Editing a nanobody against a bacterial DUF3850 protein

The target is a bacterial protein containing a DUF3850 domain, and the sequence used may be just one domain of it.

Target sequence: MSKTHHLKTDHDMFRAVIAGKKTCEIRFDDRGFKVGDTLILKETLYTGEEMKGSESMPLIYTGYEHMTKIKHILRGPVYGLMEGWVILSI

Starting nanobody: QVQLVESGGGLVQAGGSLRLSCAASGSTLSDYYVGWYRQAPGKQRDFLAVILINGGTQYADSVKGRFTISRDNAKNTAYLQMNSLKVEDTAVYYCAARDYLRLRTQYWGQGTQVTVSS

In silico complex, binder last:
Amino acid sequence: MSKTHHLKTDHDMFRAVIAGKKTCEIRFDDRGFKVGDTLILKETLYTGEEMKGSESMPLIYTGYEHMTKIKHILRGPVYGLMEGWVILSI
Amino acid sequence: QVQLVESGGGLVQAGGSLRLSCAASGSTLSDYYVGWYRQAPGKQRDFLAVILINGGTQYADSVKGRFTISRDNAKNTAYLQMNSLKVEDTAVYYCAARDYLRLRTQYWGQGTQVTVSS
């Protein structure tokens, strides 16, 4: 049975996916991604870097979302991708 | 480019209310995510509230239920209604805005002082 994963997505990366220009997600696999799983990409107001260690830029979603499915998973360590990290083809 | 000017700060007794205004010029505020922040002396600037372009709102836990952010697009102005004020709410209050198209750029107002006396 496939899972649905909700992923915080920086604004510029979100727009690149919507435009069809970015066809992958690079993530630390803390939840067991599998081929056929659904991803809900959720656009954030502040970037992950801006939110890092700051109470002045909390997690706020813009309300835009994009649903897609995992077609392929490349799992590190390989090709400079670190252990625990994955590239998810969408 | 948007310019933001806060007003409505001042001295108020604890338990009282105050409404801050953030008047925008140079651009239409309805195209922006608008937020309120505050900074007490010697502290980092804290997030208080945001109003999204779709009208949704979100608040910091410390002010939820006491503060209300709103926007009047006809007046090109955002507001922060502050009720049940406490001495610890004493700070300089700032509005800020992010253009939907340029979310990495944040425009700040000059700030308005709010002082809550016991």
């Amino acid at each position: 049975m496939s899972k649905t994963h909700h992923l915080k997505t920086d604004h510029d990366m979100f727009r690149a996916v919507i435009a069809g220009k970015k066809t992958c997600e690079i993530r630390f696999d803390d939840r067991g991604f599998k081929v056929g799983d659904t991803l809900i990409l959720k656009e954030t107001l502040y970037t992950g870097e801006e939110m890092k260690g700051s109470e002045s830029m909390p997690l706020i979603y813009t309300g835009y979302e994009h649903m897609t499915k995992i077609k392929h998973i490349l799992r590190g360590p390989v090709y400079g991708l670190m252990e625990g990290w994955v590239i998810l083809s969408i | 480019q948007v310019q933001l000017v806060e007003s409505g700060g001042g001295l108020v007794q604890a338990g009282g209310s105050l409404r801050l205004s953030c008047a925008a010029s140079g651009s239409t505020l309805s195209d922006y995510y608008v937020g309120w922040y505050r900074q007490a002396p010697g502290k980092q600037r804290d997030f208080l509230a945001v109003i999204l372009i779709n009208g949704g709102t979100q608040y910091a836990d410390s002010v939820k239920g006491r503060f209300t952010i709103s926007r009047d697009n006809a007046k090109n102005t955002a507001y922060l209604q502050m009720n049940s004020l406490k001495v610890e709410d004493t700070a300089v209050y700032y509005c800020a805005a992010r253009d939907y198209l340029r979310l990495r750029t944040q425009y700040w107002g000059q700030g308005t002082q709010v002082t809550v006396s016991s």

The target site combines helical H11, D12, R15 and E50, strand residue E43, and loops spanning T44 to Y46 and S56 to Y64. Numbering runs sequentially along each chain, without an antibody scheme. All structures and binding changes here are computed, and none is confirmed by measurement.

Every edit is in the nanobody, and each variant is compared with the incumbent, the best design so far.

What does L52->Y + R104->A do, across CDR2 and CDR3?

Prediction: The modelled interface deteriorates sharply, and no reliable pose emerges. L52 originally grazes target I60, Y61 and T62, while R104 forms a salt bridge with target D12. Crowding by tyrosine or the loss of that charge pair could be responsible.

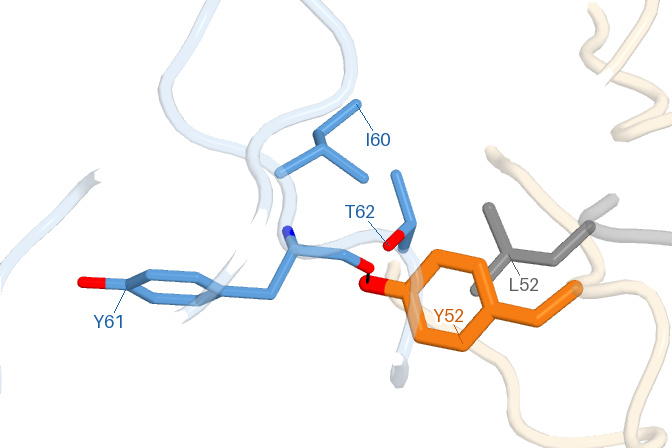
L52->Y beside target I60, Y61 and T62, with the old side chain gray, the new one orange and target residues blue. Each close-up shows one of several predicted models, with close polar atoms joined by dashes; the text follows the consensus of the predictions, so the two can differ.

How does L101->I in CDR3 fare?

Prediction: It ranks about level with the incumbent. Leucine only brushes target R15. The isoleucine variant hydrogen-bonds to target H11 through its backbone and brings binder R98 against target L45, without net benefit.

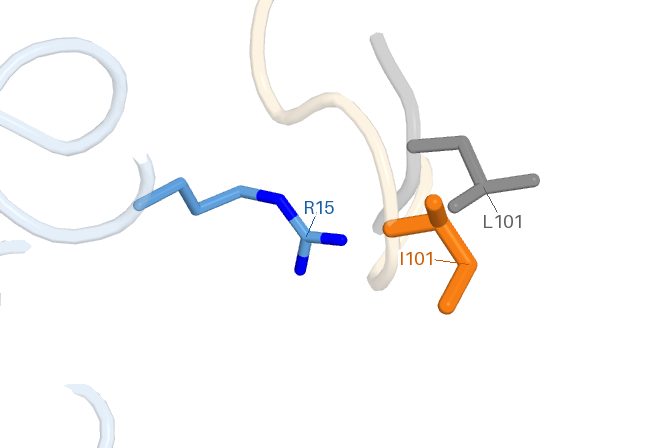
L101->I with target R15.

What about a polar residue there, L101->N?

Prediction: The ranking is essentially unchanged. Asparagine skims target R15 as leucine does, suggesting that this position need not be hydrophobic. Binder R104 gains contact with target H11, while binder Y100 loses its hydrogen bond to R15.

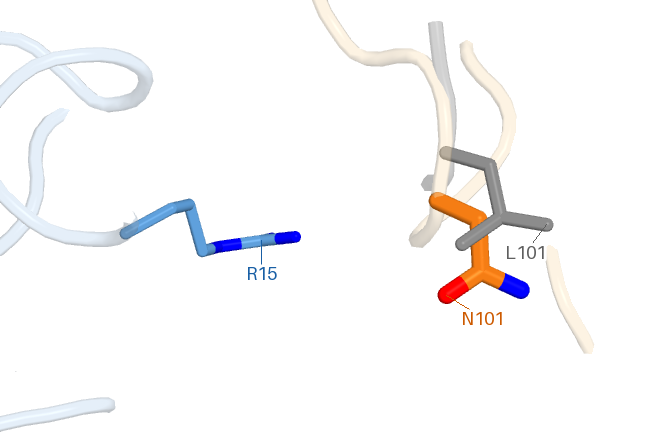
L101->N with target R15.

What follows from L103->D + R104->L in CDR3?

Prediction: The variant underperforms in silico. L103 rests against target H11, which aspartate hardly reaches. Leucine at 104 meets H11 but gives up the salt bridge to target D12, and the Y100 bond to target R15 also goes. Adding negative charge and removing positive charge near an acidic residue is a plausible cause.

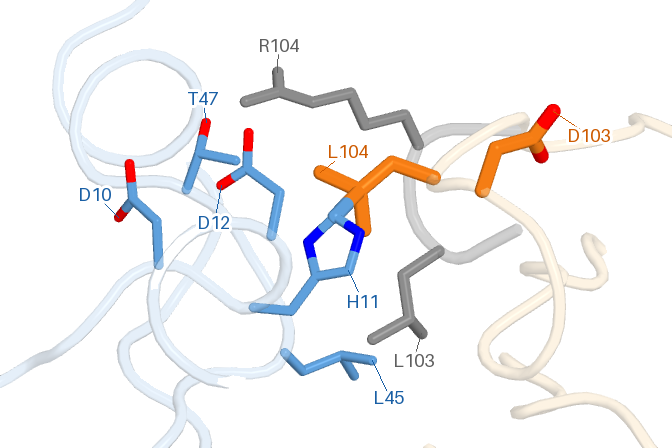
L103->D + R104->L near target H11, D12 and L45.

How does Y33->F + R98->L, in CDR1 and CDR3, compare?

Prediction: The pair is computed to be unfavorable. Phenylalanine keeps tyrosine's packing against target L45 and T62. Leucine at 98 touches L45 but loses arginine's contact with target Y46 and salt bridge to E50. Binder R104 switches from target D12 to E50. The changes around 98 look the likelier cause, though neither edit is tested alone.

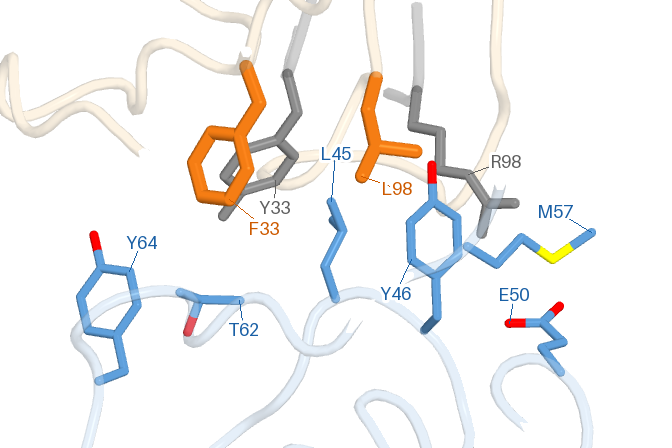
Y33->F + R98->L near target L45, Y46, E50 and T62.

What happens with R98->K + R104->Y in CDR3?

Prediction: The variant performs much like the incumbent in silico. Lysine lies against target L45 instead of Y46 and E50, and tyrosine finds no lasting partner. The salt bridges to E50 and D12 vanish, so neither seems indispensable. A new hydrogen bond from binder Q106 to target Y46 may compensate.

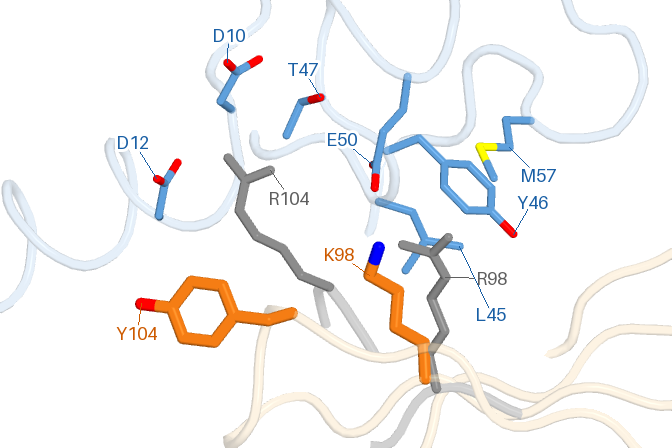
R98->K + R104->Y near target D12, L45, Y46 and E50.

Where does L101->E + L103->Q leave CDR3?

Prediction: The modelled interface holds steady. Glutamate forms a salt bridge with target R15 and a backbone hydrogen bond to H11. Glutamine keeps the H11 packing, reaches L45, and hydrogen-bonds to H11 and the backbone of target T44 and L45. These additions may only repay the cost of taking polar groups out of water.

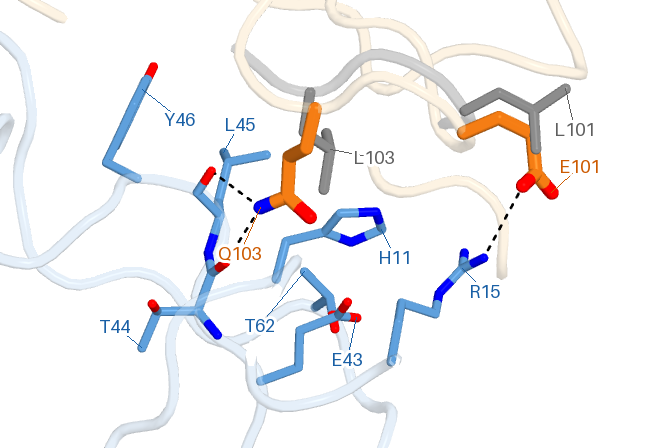
L101->E + L103->Q near target H11, R15, T44 and L45.

What does L52->W do in CDR2?

Prediction: It ranks far worse. Leucine's light touch on target I60, Y61 and T62 gives way to a complex that cannot be placed with confidence. Together with the tyrosine variant, this single edit suggests there is little room here for a large ring.

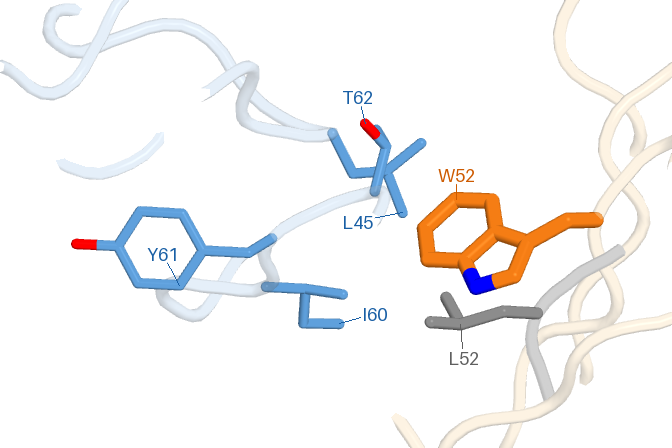
L52->W near target I60, Y61 and T62.

How about R98->Y + L101->F in CDR3?

Prediction: The pair is predicted to destabilize the complex greatly, leaving no dependable pose. R98's contacts with target Y46 and E50 and L101's glancing one with R15 have no clear replacement. Lost charge or added bulk could explain this, and either edit could be responsible.

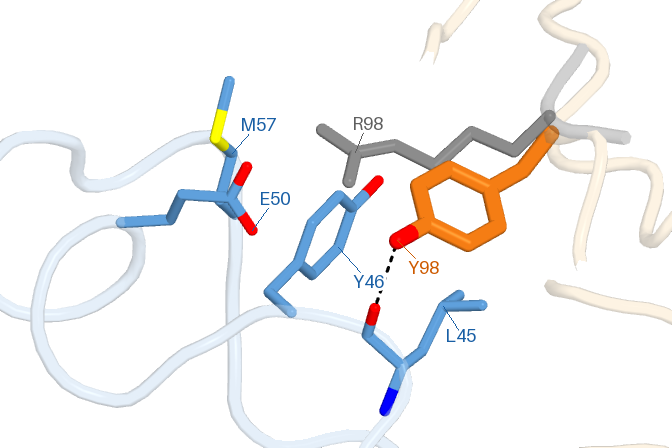
R98->Y near target L45, Y46 and E50.

And R98->I + R104->F in the same loop?

Prediction: This variant underperforms badly in silico, and its binding geometry is uncertain. Hydrophobic residues replace the arginines paired with target E50 and D12. The earlier K98 and Y104 variant holds its rank without those bridges, so retaining some positive charge here, or a flexible chain at 98, may matter more.

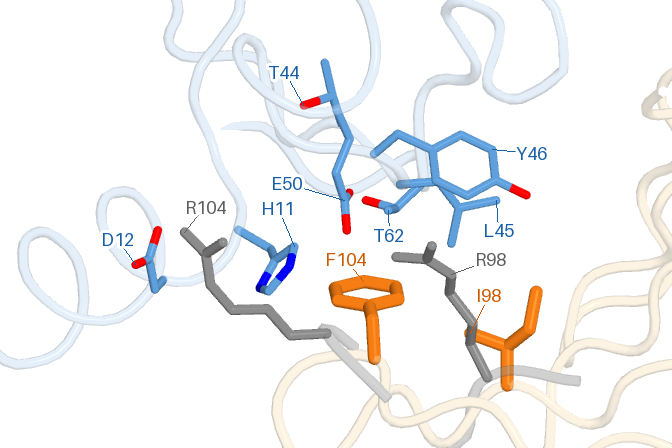
R98->I + R104->F near target D12, Y46 and E50.

What comes of Y100->P + L103->P in CDR3?

Prediction: The pair is computed to be roughly neutral. Position 100 trades its contacts with target R15 and Y64 for a backbone hydrogen bond to H11, and proline at 103 still sits against H11. The loop apparently accommodates both rigid residues.

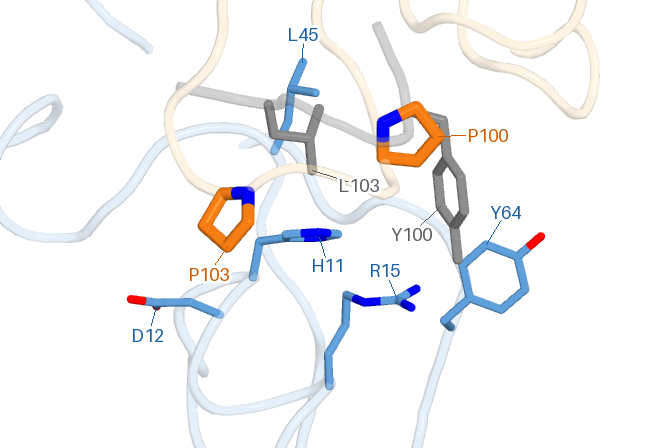
Y100->P + L103->P near target H11, R15 and Y64.

How does R102->N in CDR3 perform?

Prediction: The modelled interface improves, and this variant becomes the incumbent. Arginine has no persistent partner, and asparagine only grazes target H11. Binder Y37 gains contact with target M57, while the contact between binder F47 and target S56 and the Y100 bond to R15 disappear. The contacts do not clearly explain the gain, though shedding an unpaired positive charge may help.

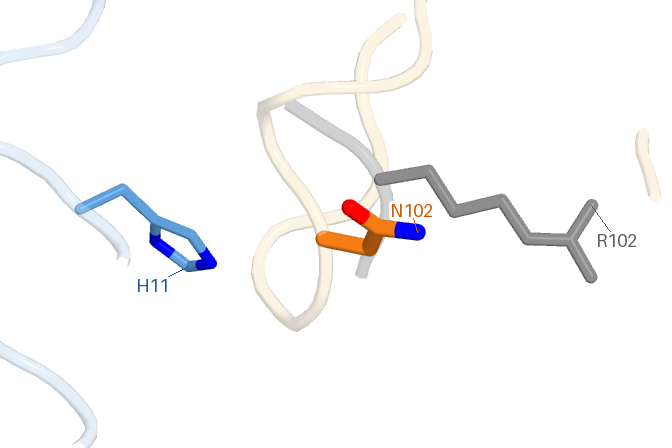
R102->N with target H11.

What is the effect of Y33->S in CDR1?

Prediction: It is computed to be strongly unfavorable. Tyrosine covers target L45 and T62, whereas serine scarcely reaches L45. Binder R98 also loses a hydrogen bond that the incumbent makes to the L45 backbone. The ring probably fills space that a small polar residue leaves empty.

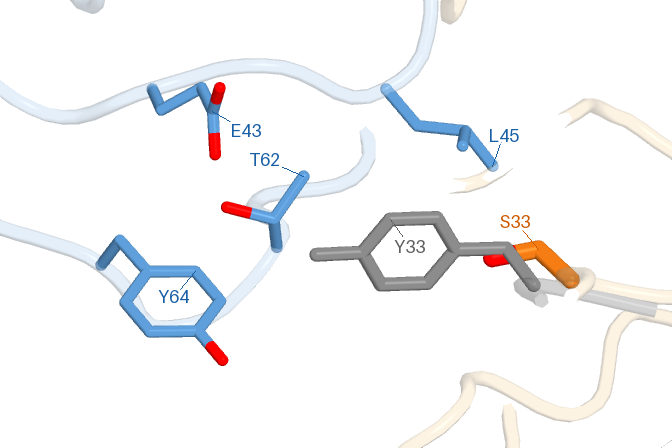
Y33->S near target L45 and T62.

What does L29->I + I53->V do, in CDR1 and CDR2?

Prediction: It outperforms the incumbent in silico and takes its place, keeping N102. Neither original residue holds a contact with the target, nor does I29, and V53 merely brushes target Y64. So little contact cannot account for the gain, which may reflect subtle changes in loop shape.

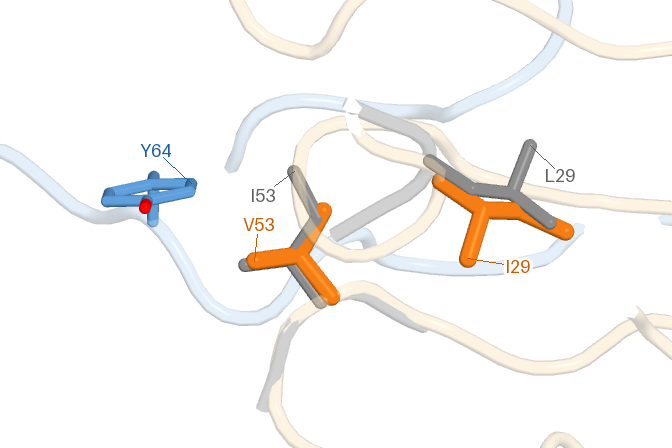
L29->I + I53->V with target Y64.

How does Q58->P in CDR2 compare?

Prediction: The edit is predicted to destabilize the complex. Proline meets target I60 as glutamine does, but binder V50 shifts from I60 to target L45, and binder L103 loses its L45 contact. Proline restricts the backbone and lacks an amide hydrogen, which may disturb the neighboring fit.

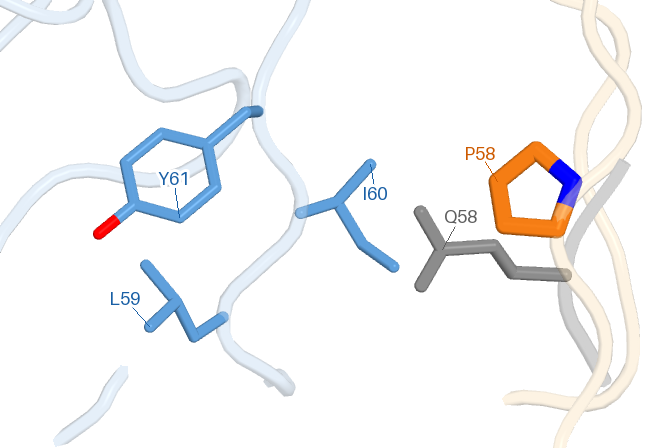
Q58->P near target L59, I60 and Y61.

What results from R98->K + D99->H in CDR3?

Prediction: The variant ranks better, and both edits join the incumbent. Lysine keeps arginine's hydrogen bond to the target L45 backbone and its contact with Y46, adds packing against L45, and forgoes the E50 salt bridge. Position 99 stays unengaged. Binder F47 regains target S56 and binder Q58 bonds to the target L59 backbone, while contacts from Y37 to M57 and Q58 to I60 lapse. A closer fit at 98 or removal of the aspartate's charge could contribute.

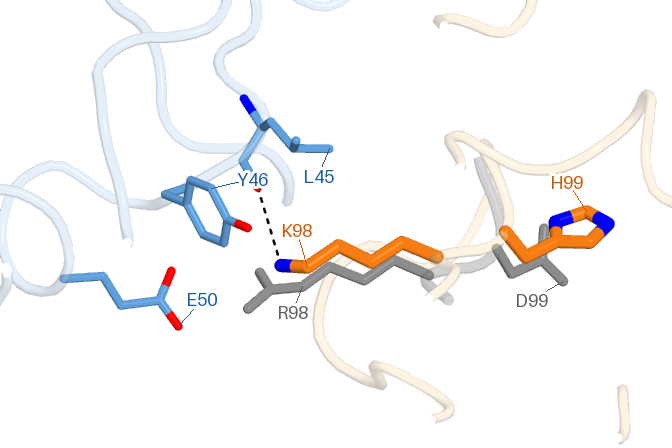
R98->K + D99->H near target L45, Y46 and E50.

What about L103->I + R104->A in CDR3?

Prediction: The modelled interface deteriorates. Isoleucine retains packing with target H11 and L45 but loses leucine's E43 contact and backbone hydrogen bond to H11. Alanine abandons the D12 salt bridge, and binder K98 loses its bond to the L45 backbone. Either edit may loosen the loop's fit.

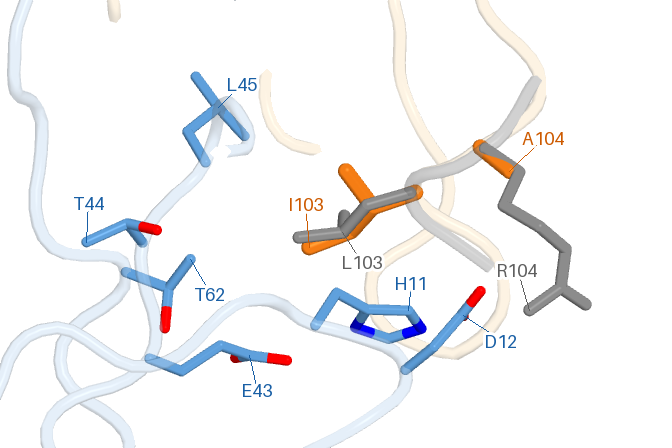
L103->I + R104->A near target H11, D12, E43 and L45.

What does L101->R change in CDR3?

Prediction: The ranking barely moves, so the incumbent stays. Both residues hydrogen-bond to target H11 through their backbone, an interaction that needs no particular side chain.

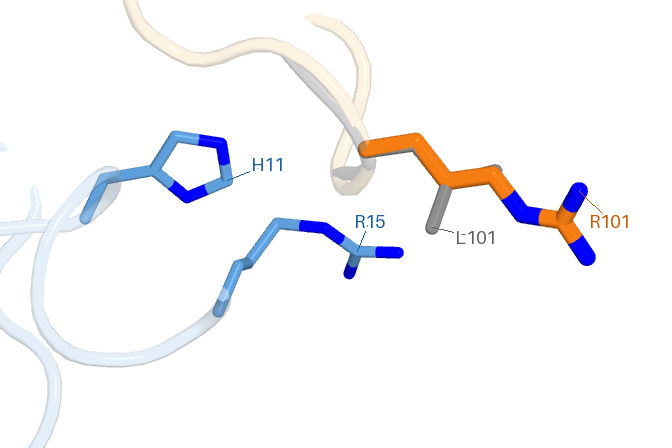
L101->R near target H11 and R15.

The best design overall carries L29->I + I53->V + R98->K + D99->H + R102->N. It ranks far better than the start, and its interface is predicted with confidence.

Final nanobody: QVQLVESGGGLVQAGGSLRLSCAASGSTISDYYVGWYRQAPGKQRDFLAVILVNGGTQYADSVKGRFTISRDNAKNTAYLQMNSLKVEDTAVYYCAAKHYLNLRTQYWGQGTQVTVSS

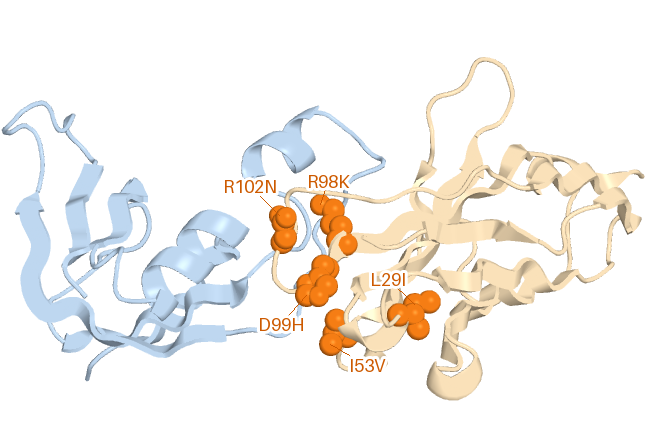
The final complex, with the target pale blue, the binder pale orange and the side chains that differ from the start as orange spheres.

The predictions favor a binder that covers the target's loops with well-fitted side chains: an aromatic ring at 33 over L45 and T62, a modest residue such as leucine at 52 beside T62, and glutamine rather than proline at 58. Binder Y37 bonds to target Y46, and binder F47 and V50 cover target I60, though none of these three is varied.

In CDR3, they favor a long, positive side chain at 98, with the best design placing lysine against target L45 and Y46. Leucine at 103 suits target H11, and arginine at 104 suits D12, although each is replaced without loss in some pairs. Position 101 accepts varied chemistry, and asparagine is preferred to arginine at 102. The changes to avoid are large rings at 52, serine at 33, proline at 58 and, on the evidence of paired edits only, hydrophobic replacements at 98 or changing 103 and 104 together.